# A helical minibinder against a PPC domain

The surface this binder covers is built mostly from β-strands. Small residues lie across its middle, with hydrophobic patches beside them and charged side chains toward the edges. It belongs to a PPC domain-containing protein from Actinomycetota, and the 88-residue minibinder meets it with three helices.

Target sequence: MKLLRVKPGEEVIETLTRRAAEEGITNGAIVSLIGAVDECAISNMLAGDAGTDIVNEYRQPLELSGTGEIRDGKVHVHVVLGQEGDKALAGHLHRARVETFFVHAYTIALEEG

Starting binder: GGDDDEEEDDLIARRLMRRLARVQRQVRELPDNGDPNNESAYRALSEMREAILEAARLVKNPEEKRGYLRHARHQARVLSLLWEEIQQ

A model of the two together, with the target as the first chain:
Amino acid sequence: MKLLRVKPGEEVIETLTRRAAEEGITNGAIVSLIGAVDECAISNMLAGDAGTDIVNEYRQPLELSGTGEIRDGKVHVHVVLGQEGDKALAGHLHRARVETFFVHAYTIALEEG
Amino acid sequence: GGDDDEEEDDLIARRLMRRLARVQRQVRELPDNGDPNNESAYRALSEMREAILEAARLVKNPEEKRGYLRHARHQARVLSLLWEEIQQ
């Protein structure tokens, strides 16, 4: 298992993509994605049209828990975010930025598929 | 009412985040002796998926429920990839 790290000042998807490439991981399972972010964009399907994703942006501290995969060198993750007032948001993560804490991805390299 | 449902959904989210944090601590504590511990990773992710599915059953807000179910489907895909790796 490889630990891929995102540090303060870094964007999550871009950094995980770069770290995976540095480790030679073109196909992988991100078993656990954990940490906190301060900005993000997540998408969900439009309630009346599963073919349309609606992207929502957030600028606030959010706890992050997620799972993902690496397919052909591209990172795809879904997250549950803990929001103030103990609310949770779930969606496909398009981008996120770390300022205060970190994001760690516990990753298993897989055979090319 | 709407306020009571939102308060109940908040409690469910709080429990979910705590359960996810416990399982993720277990993942961090897995032995790192040079071999991937795919079976332990599979069991941990399966437990996280069970937590998400329980939250999905209990929440009243339909948007949160859809989000949890979508997340659980993604977890199932990742579990399938891990299972194939274990069989090798």

All structures and outcomes here are computed predictions, not measurements. Each round mutates the current lead, initially the starting binder. Mutated residues always belong to the binder, and the partners they touch to the target.

## Helix 3 and its neighbour, helix 2

Round 1 changes Leu82, which rests on target Ala29 and Val31, to Tyr. The result is predicted to be a far poorer binder than the current lead. No reliable pose emerges; the ring is probably too bulky here.

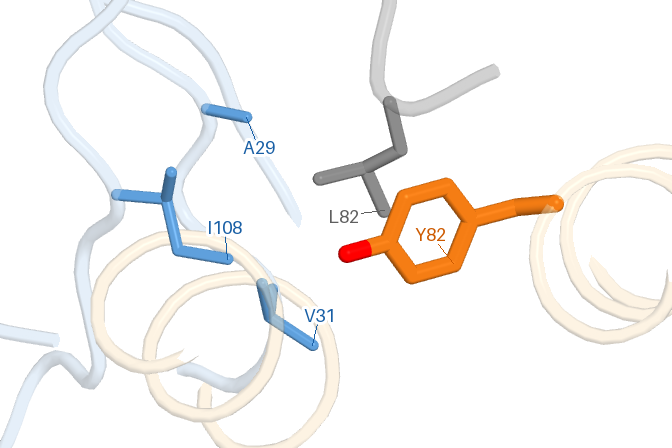
Leu82 to Tyr, overlaid on the earlier pose near target Ala29, Val31 and Ile108, with the old side chain gray, the new orange and target residues blue. The close-ups each come from a single predicted structure, whose polar contacts are dashed; the text counts only contacts that most of the models share.

Round 2 takes Arg70 to Asn. The arginine hydrogen-bonds to the target's Ser43 backbone, touches Met45 and His78, and forms a salt bridge with Asp53. This variant is modelled to bind much worse. Its placement is uncertain, but asparagine is neutral and presumably too short to span those partners.

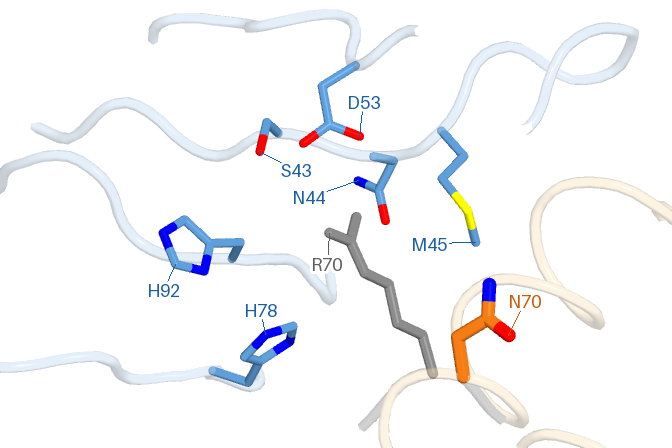
Arg70 to Asn, overlaid on the earlier pose near target Ser43, Met45 and Asp53.

Round 3 combines Leu45 to Ile with Arg73 to Tyr. Leu45 sits on target Thr67, while Arg73 only grazes Met45. In the prediction, the pair looks like a far worse binder. There is no dependable pose, and either the β-branch or the new ring could be responsible.

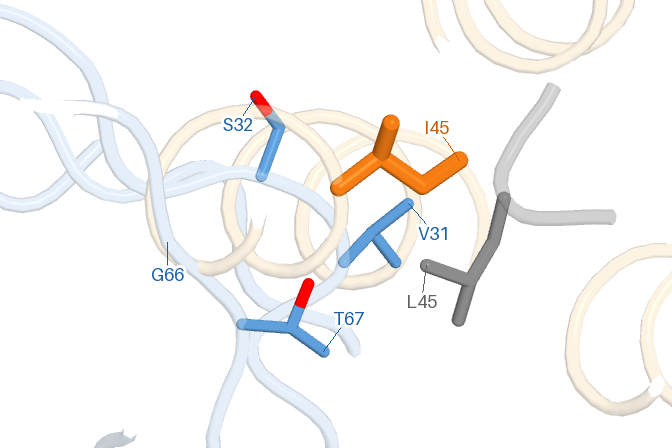
Leu45 to Ile, overlaid on the earlier pose near target Val31 and Thr67.

## Helices 1 and 3 across the strands

Round 4 changes Gln24 to Ala. The glutamine hydrogen-bonds to target Ser32 and Ser65 and leans on Ile34. Relative to the current lead, this makes a poorer predicted binder. The pose is unresolved, suggesting that the starting design relies on those hydrogen bonds.

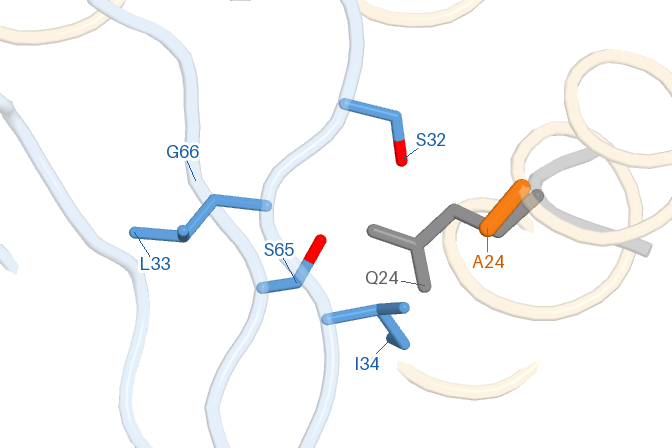
Gln24 to Ala, with target Ser32, Ile34 and Ser65.

Round 5 pairs Leu16 to Phe with Glu85 to Leu. Leu16 brushes target Val80, and Glu85 lies against Leu110. Together the mutations are expected to render the binder much less potent. With no trustworthy pose, the contacts cannot say why.

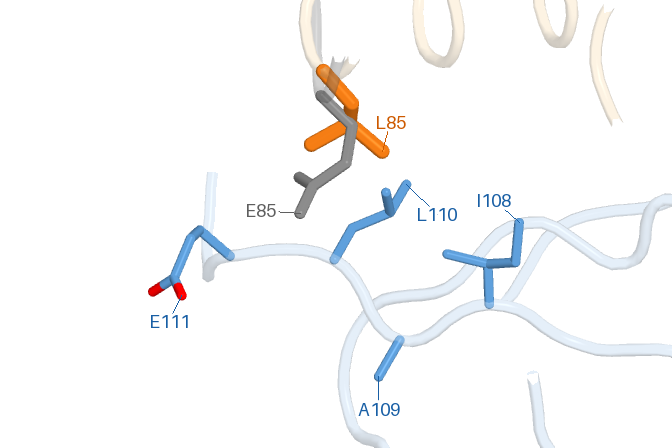
Glu85 to Leu, overlaid on the earlier pose near target Leu110 and Glu111.

Round 6 takes His74 to Gln and Arg77 to Asn. His74 hydrogen-bonds to the target's Thr67 backbone and touches Gly68 and His78; Arg77 pairs with Glu69, close to the target's like-charged Arg71. Predicted binding is far looser. No clear pose forms, and losing either the ring or the salt bridge might account for it.

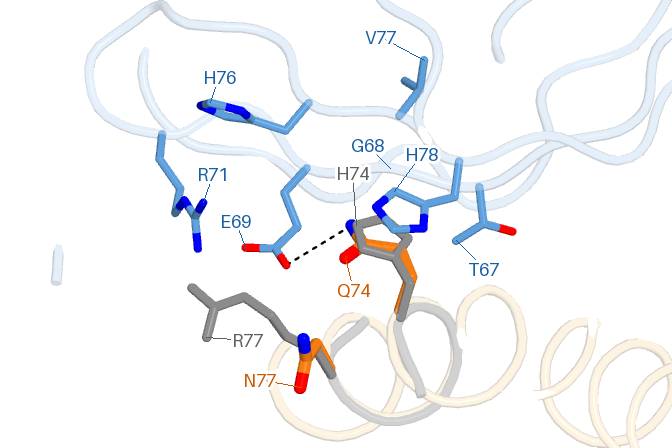
His74 to Gln and Arg77 to Asn, with target Thr67, Glu69 and His78.

Round 7 changes Met17, which lies over target Glu63 and Val80, to Asn. The prediction is a poorer binder than the current lead. Its pose is uncertain, but a short amide seems ill suited to covering a valine.

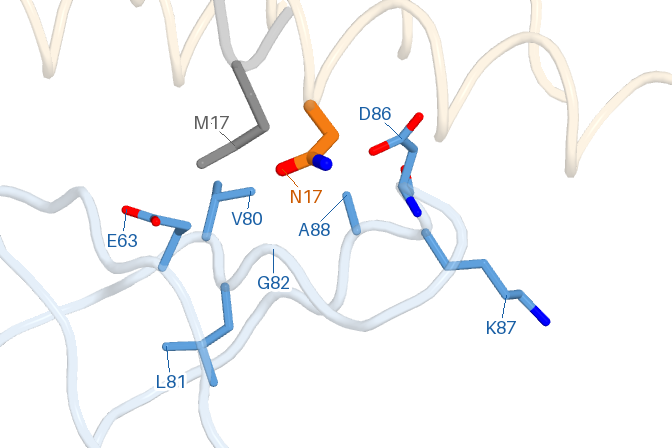
Met17 to Asn, with target Glu63 and Val80.

## The two ends of helix 1

Round 8 takes Pro31, which has no steady target contact, to Ser. This variant is predicted to bind far better and becomes the current lead. Ser31 settles against target Tyr106, while binder Pro36 reaches Met1 and binder Gln24 packs against Ser65. Removing proline may let the end of the helix relax toward the target.

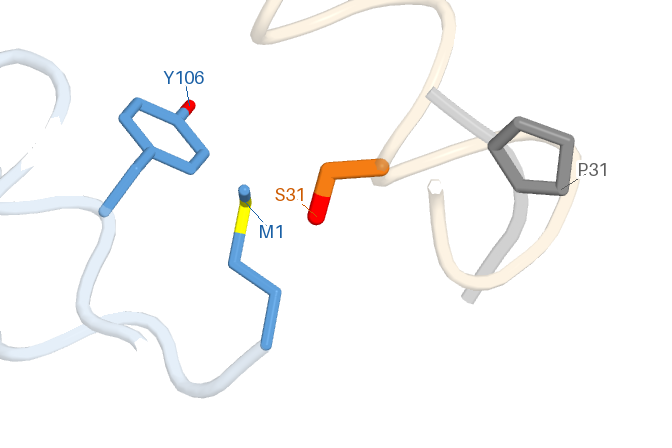
Pro31 to Ser, with the old binder overlaid on the new pose near target Met1 and Tyr106.

Round 9 combines Arg14 to Tyr with Val27 to Leu. Arg14 forms a salt bridge with target Asp86, and Val27 nestles among Met1, Ser32 and Tyr106. As modelled, this looks like a much worse binder. Tyr14 touches Asp86 without pairing charges, and Leu27 keeps only Tyr106. On helix 3, Arg70 loses its salt bridge and His74 its hold on Thr67, so the whole binder may have shifted.

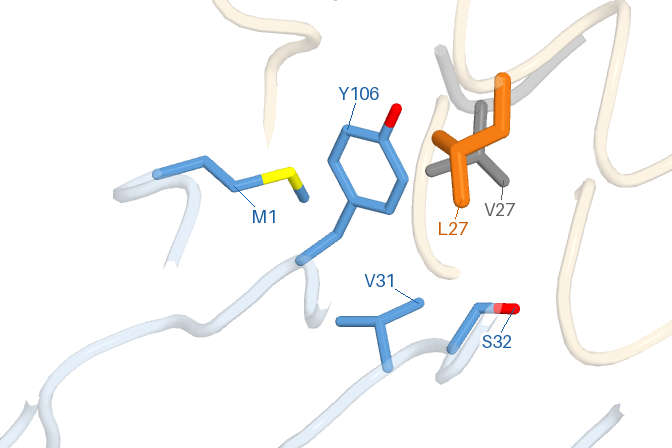
Val27 to Leu, with target Met1, Ser32 and Tyr106.

Round 10 changes Asp10 to Gly. The aspartate pairs with target Lys87 but also lies against Asp86. The mutation makes a better predicted binder and is carried forward. Gly10 scarcely reaches Asp86, binder His74 trades its Thr67 hydrogen bond for one to His78, and binder Leu82 gains Ile108. Separating two negative charges plausibly outweighs the lost salt bridge.

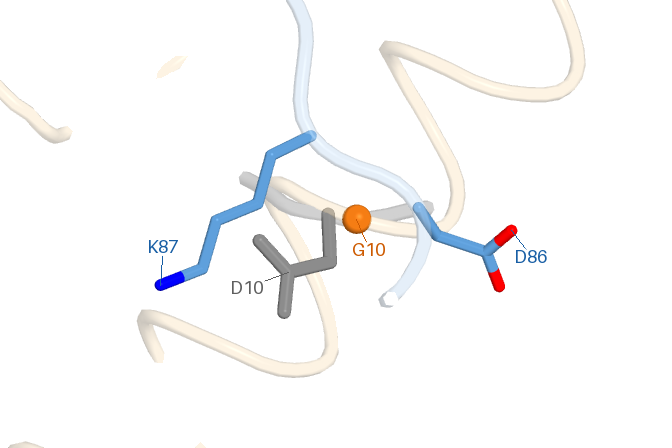
Asp10 to Gly, with target Asp86 and Lys87.

Round 11 takes Gly10 to Arg and Pro36 to Leu; the old residues only skim target Asp86 and Met1, respectively. The pair is expected to make the binder more potent, and both are kept. Arg10 rests on Asp86, while Leu36, in the loop after helix 1, covers Met1 and Tyr106. Complementary charge and hydrophobic burial could each contribute.

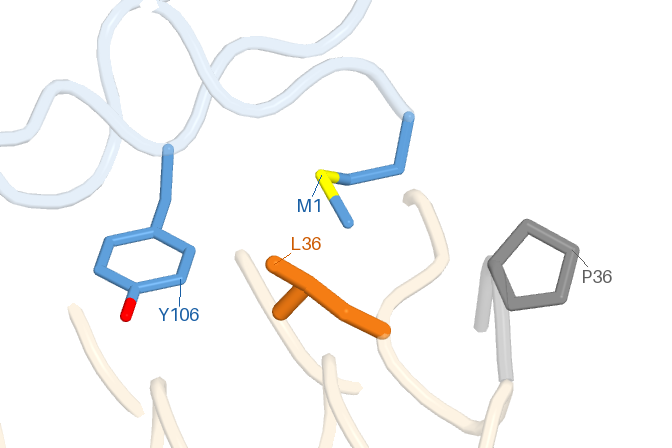
Pro36 to Leu, with the old binder overlaid on the new pose near target Met1 and Tyr106.

## The central strands and their flanks

Round 12 pairs Leu45 to Thr with His71 to Leu. Leu45 contacts target Thr67, and His71 spans His78, Val79 and Val80. Computed binding is looser than the current lead's. Thr45 merely grazes Val31, and Leu71 retains only His78, so both probably cover the strands less well.

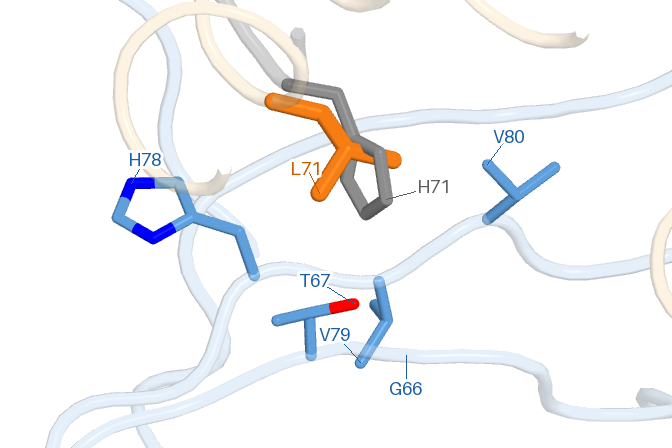
His71 to Leu, with target His78, Val79 and Val80.

Round 13 changes Arg14, salt-bridged to target Asp86, to Asn, and Leu82, resting on Ala29, to Met. A poorer binder is predicted. Asn14 hydrogen-bonds to Asp86, and Met82 touches Ala29 and Val31. The lost charge pair is a plausible cost, though neither mutation is tested alone.

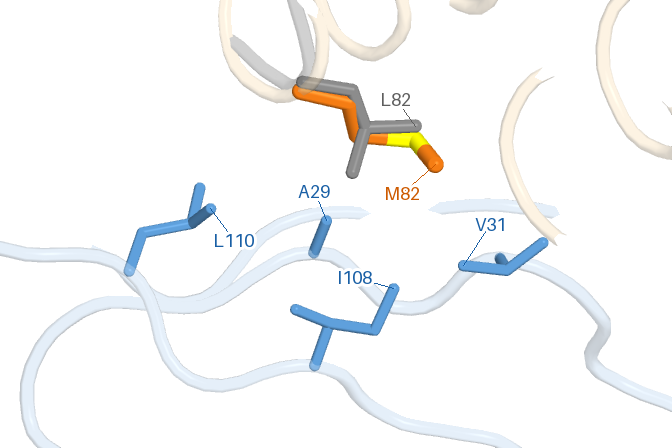
Leu82 to Met, with target Ala29 and Val31.

Round 14 combines Gln24 to Ala with Asn38 to Ala. Gln24 now hydrogen-bonds to target Ser32, Ser65 and the Leu33 backbone, while Asn38 brushes Ile108. This variant is modelled to bind better and becomes the current lead. Ala24 keeps the contact with Ile34, Ala38 stays marginal, and binder Met17 and Leu82 gain Ala88 and Ile108, respectively. Since Gln24 to Ala hurt in round 4, either Ala38 or the intervening mutations apparently change the balance.

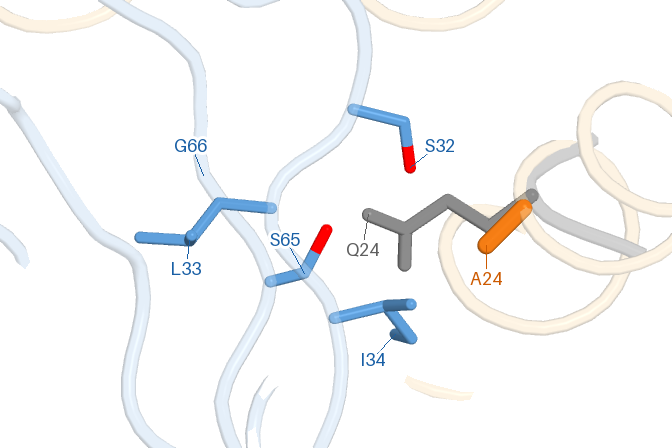
Gln24 to Ala, with target Ser32, Leu33, Ile34 and Ser65.

## Along helix 3 to the C-terminus

Round 15 takes Tyr68, which lies on target Ala88, to Trp, and Gln88, just touching target Glu111, to Lys. The predicted binder looks neither better nor worse, and neither mutation is kept. Trp68 adds a hydrogen bond to the Ala88 backbone and Lys88 a salt bridge with Glu111. Contacts lost by binder Ala13 and Met17 may offset these gains.

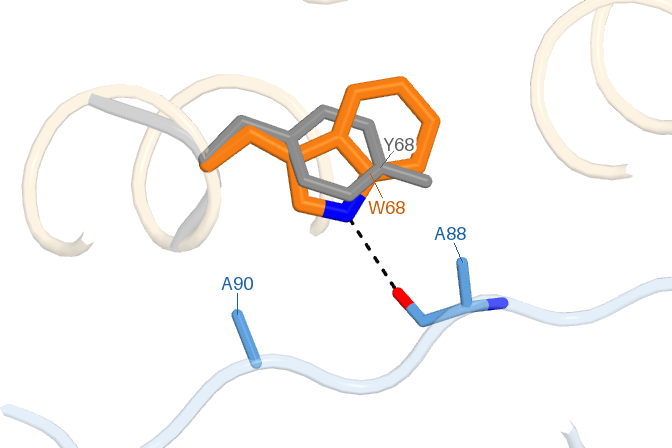
Tyr68 to Trp, with target Ala88 and Ala90.

Round 16 tries Arg70 to Asn in the current lead, where the arginine still holds target Ser43 and Asp53. It makes an equivalent predicted binder, and Arg70 stays. Asn70 only skims Met45. Unlike the design in round 2, this one may have enough support elsewhere to spare those interactions.

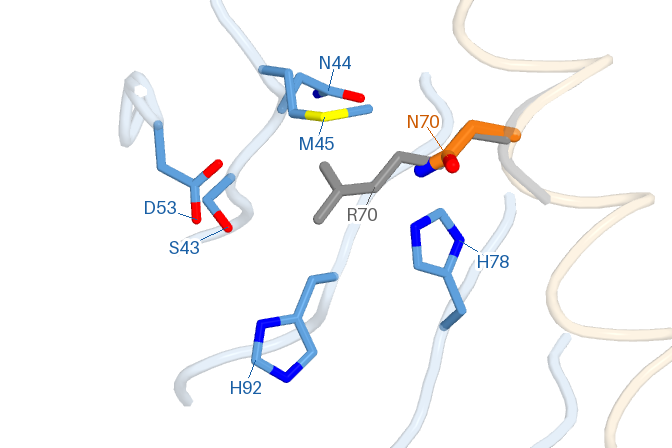
Arg70 to Asn, with target Ser43, Met45 and Asp53.

Round 17 combines Arg70 to Asn, at that same Ser43 and Asp53 site, with Leu82 to Tyr, where leucine contacts target Ala29 and Ile108. The pair is expected to leave the binder far less potent. Tyr82 touches Ala29 and Leu110 but leaves Ile108, and binder Met17, Leu36 and Val78 lose contacts. Because Asn70 alone is tolerated here, the likely cause is the tyrosine disturbing the fit.

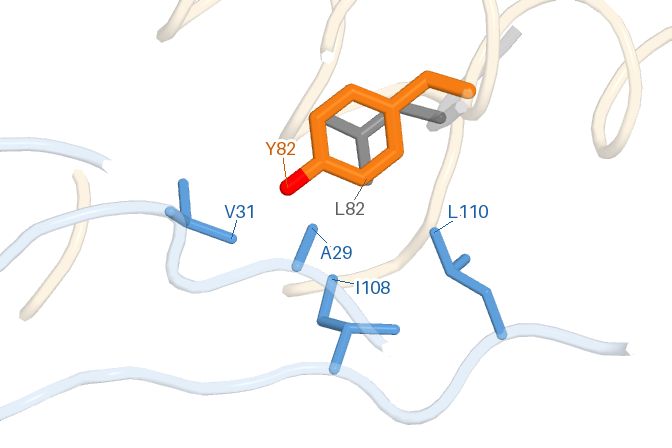
Leu82 to Tyr, with target Ala29, Ile108 and Leu110.

## The whole interface

The best design comes from round 14 and is predicted to bind far better than the start. It carries Asp10 to Arg, Gln24 to Ala, Pro31 to Ser, Pro36 to Leu and Asn38 to Ala.

Final binder: GGDDDEEEDRLIARRLMRRLARVARQVRELSDNGDLNAESAYRALSEMREAILEAARLVKNPEEKRGYLRHARHQARVLSLLWEEIQQ

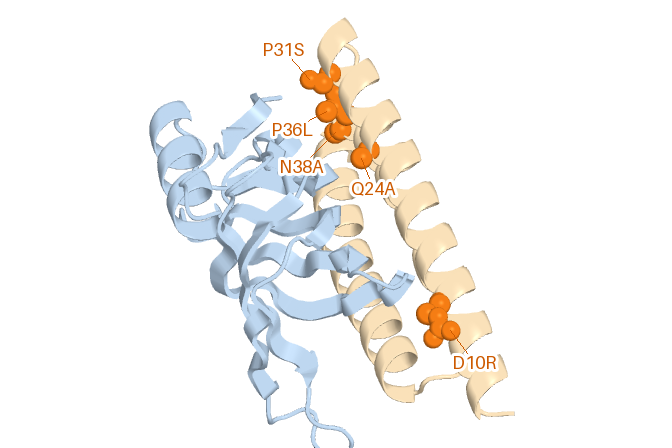
The final complex, with the target pale blue, the binder pale orange and side chains that differ from the start as orange spheres.

The predictions favor a closely fitted, largely hydrophobic centre: binder Met17 over target Val80, Leu45 on Thr67, His71 along His78 to Val80, and Leu82 against Ala29 and Ile108. Near target Asp86, they favor arginines at binder positions 10 and 14. Around target Met1 and Tyr106, they favor a compact Val27, serine over proline at 31 and a hydrophobic Leu36. Binder His74 and Arg77 seem worth keeping, though they are tested only together.

The clearest things to avoid in the binder are tyrosine at 82, an acid at 10 and a short polar residue at 17. The polar contacts of binder Gln24 and Arg70 depend on context: they appear to matter in the starting design and become dispensable once the rest of the interface fits better.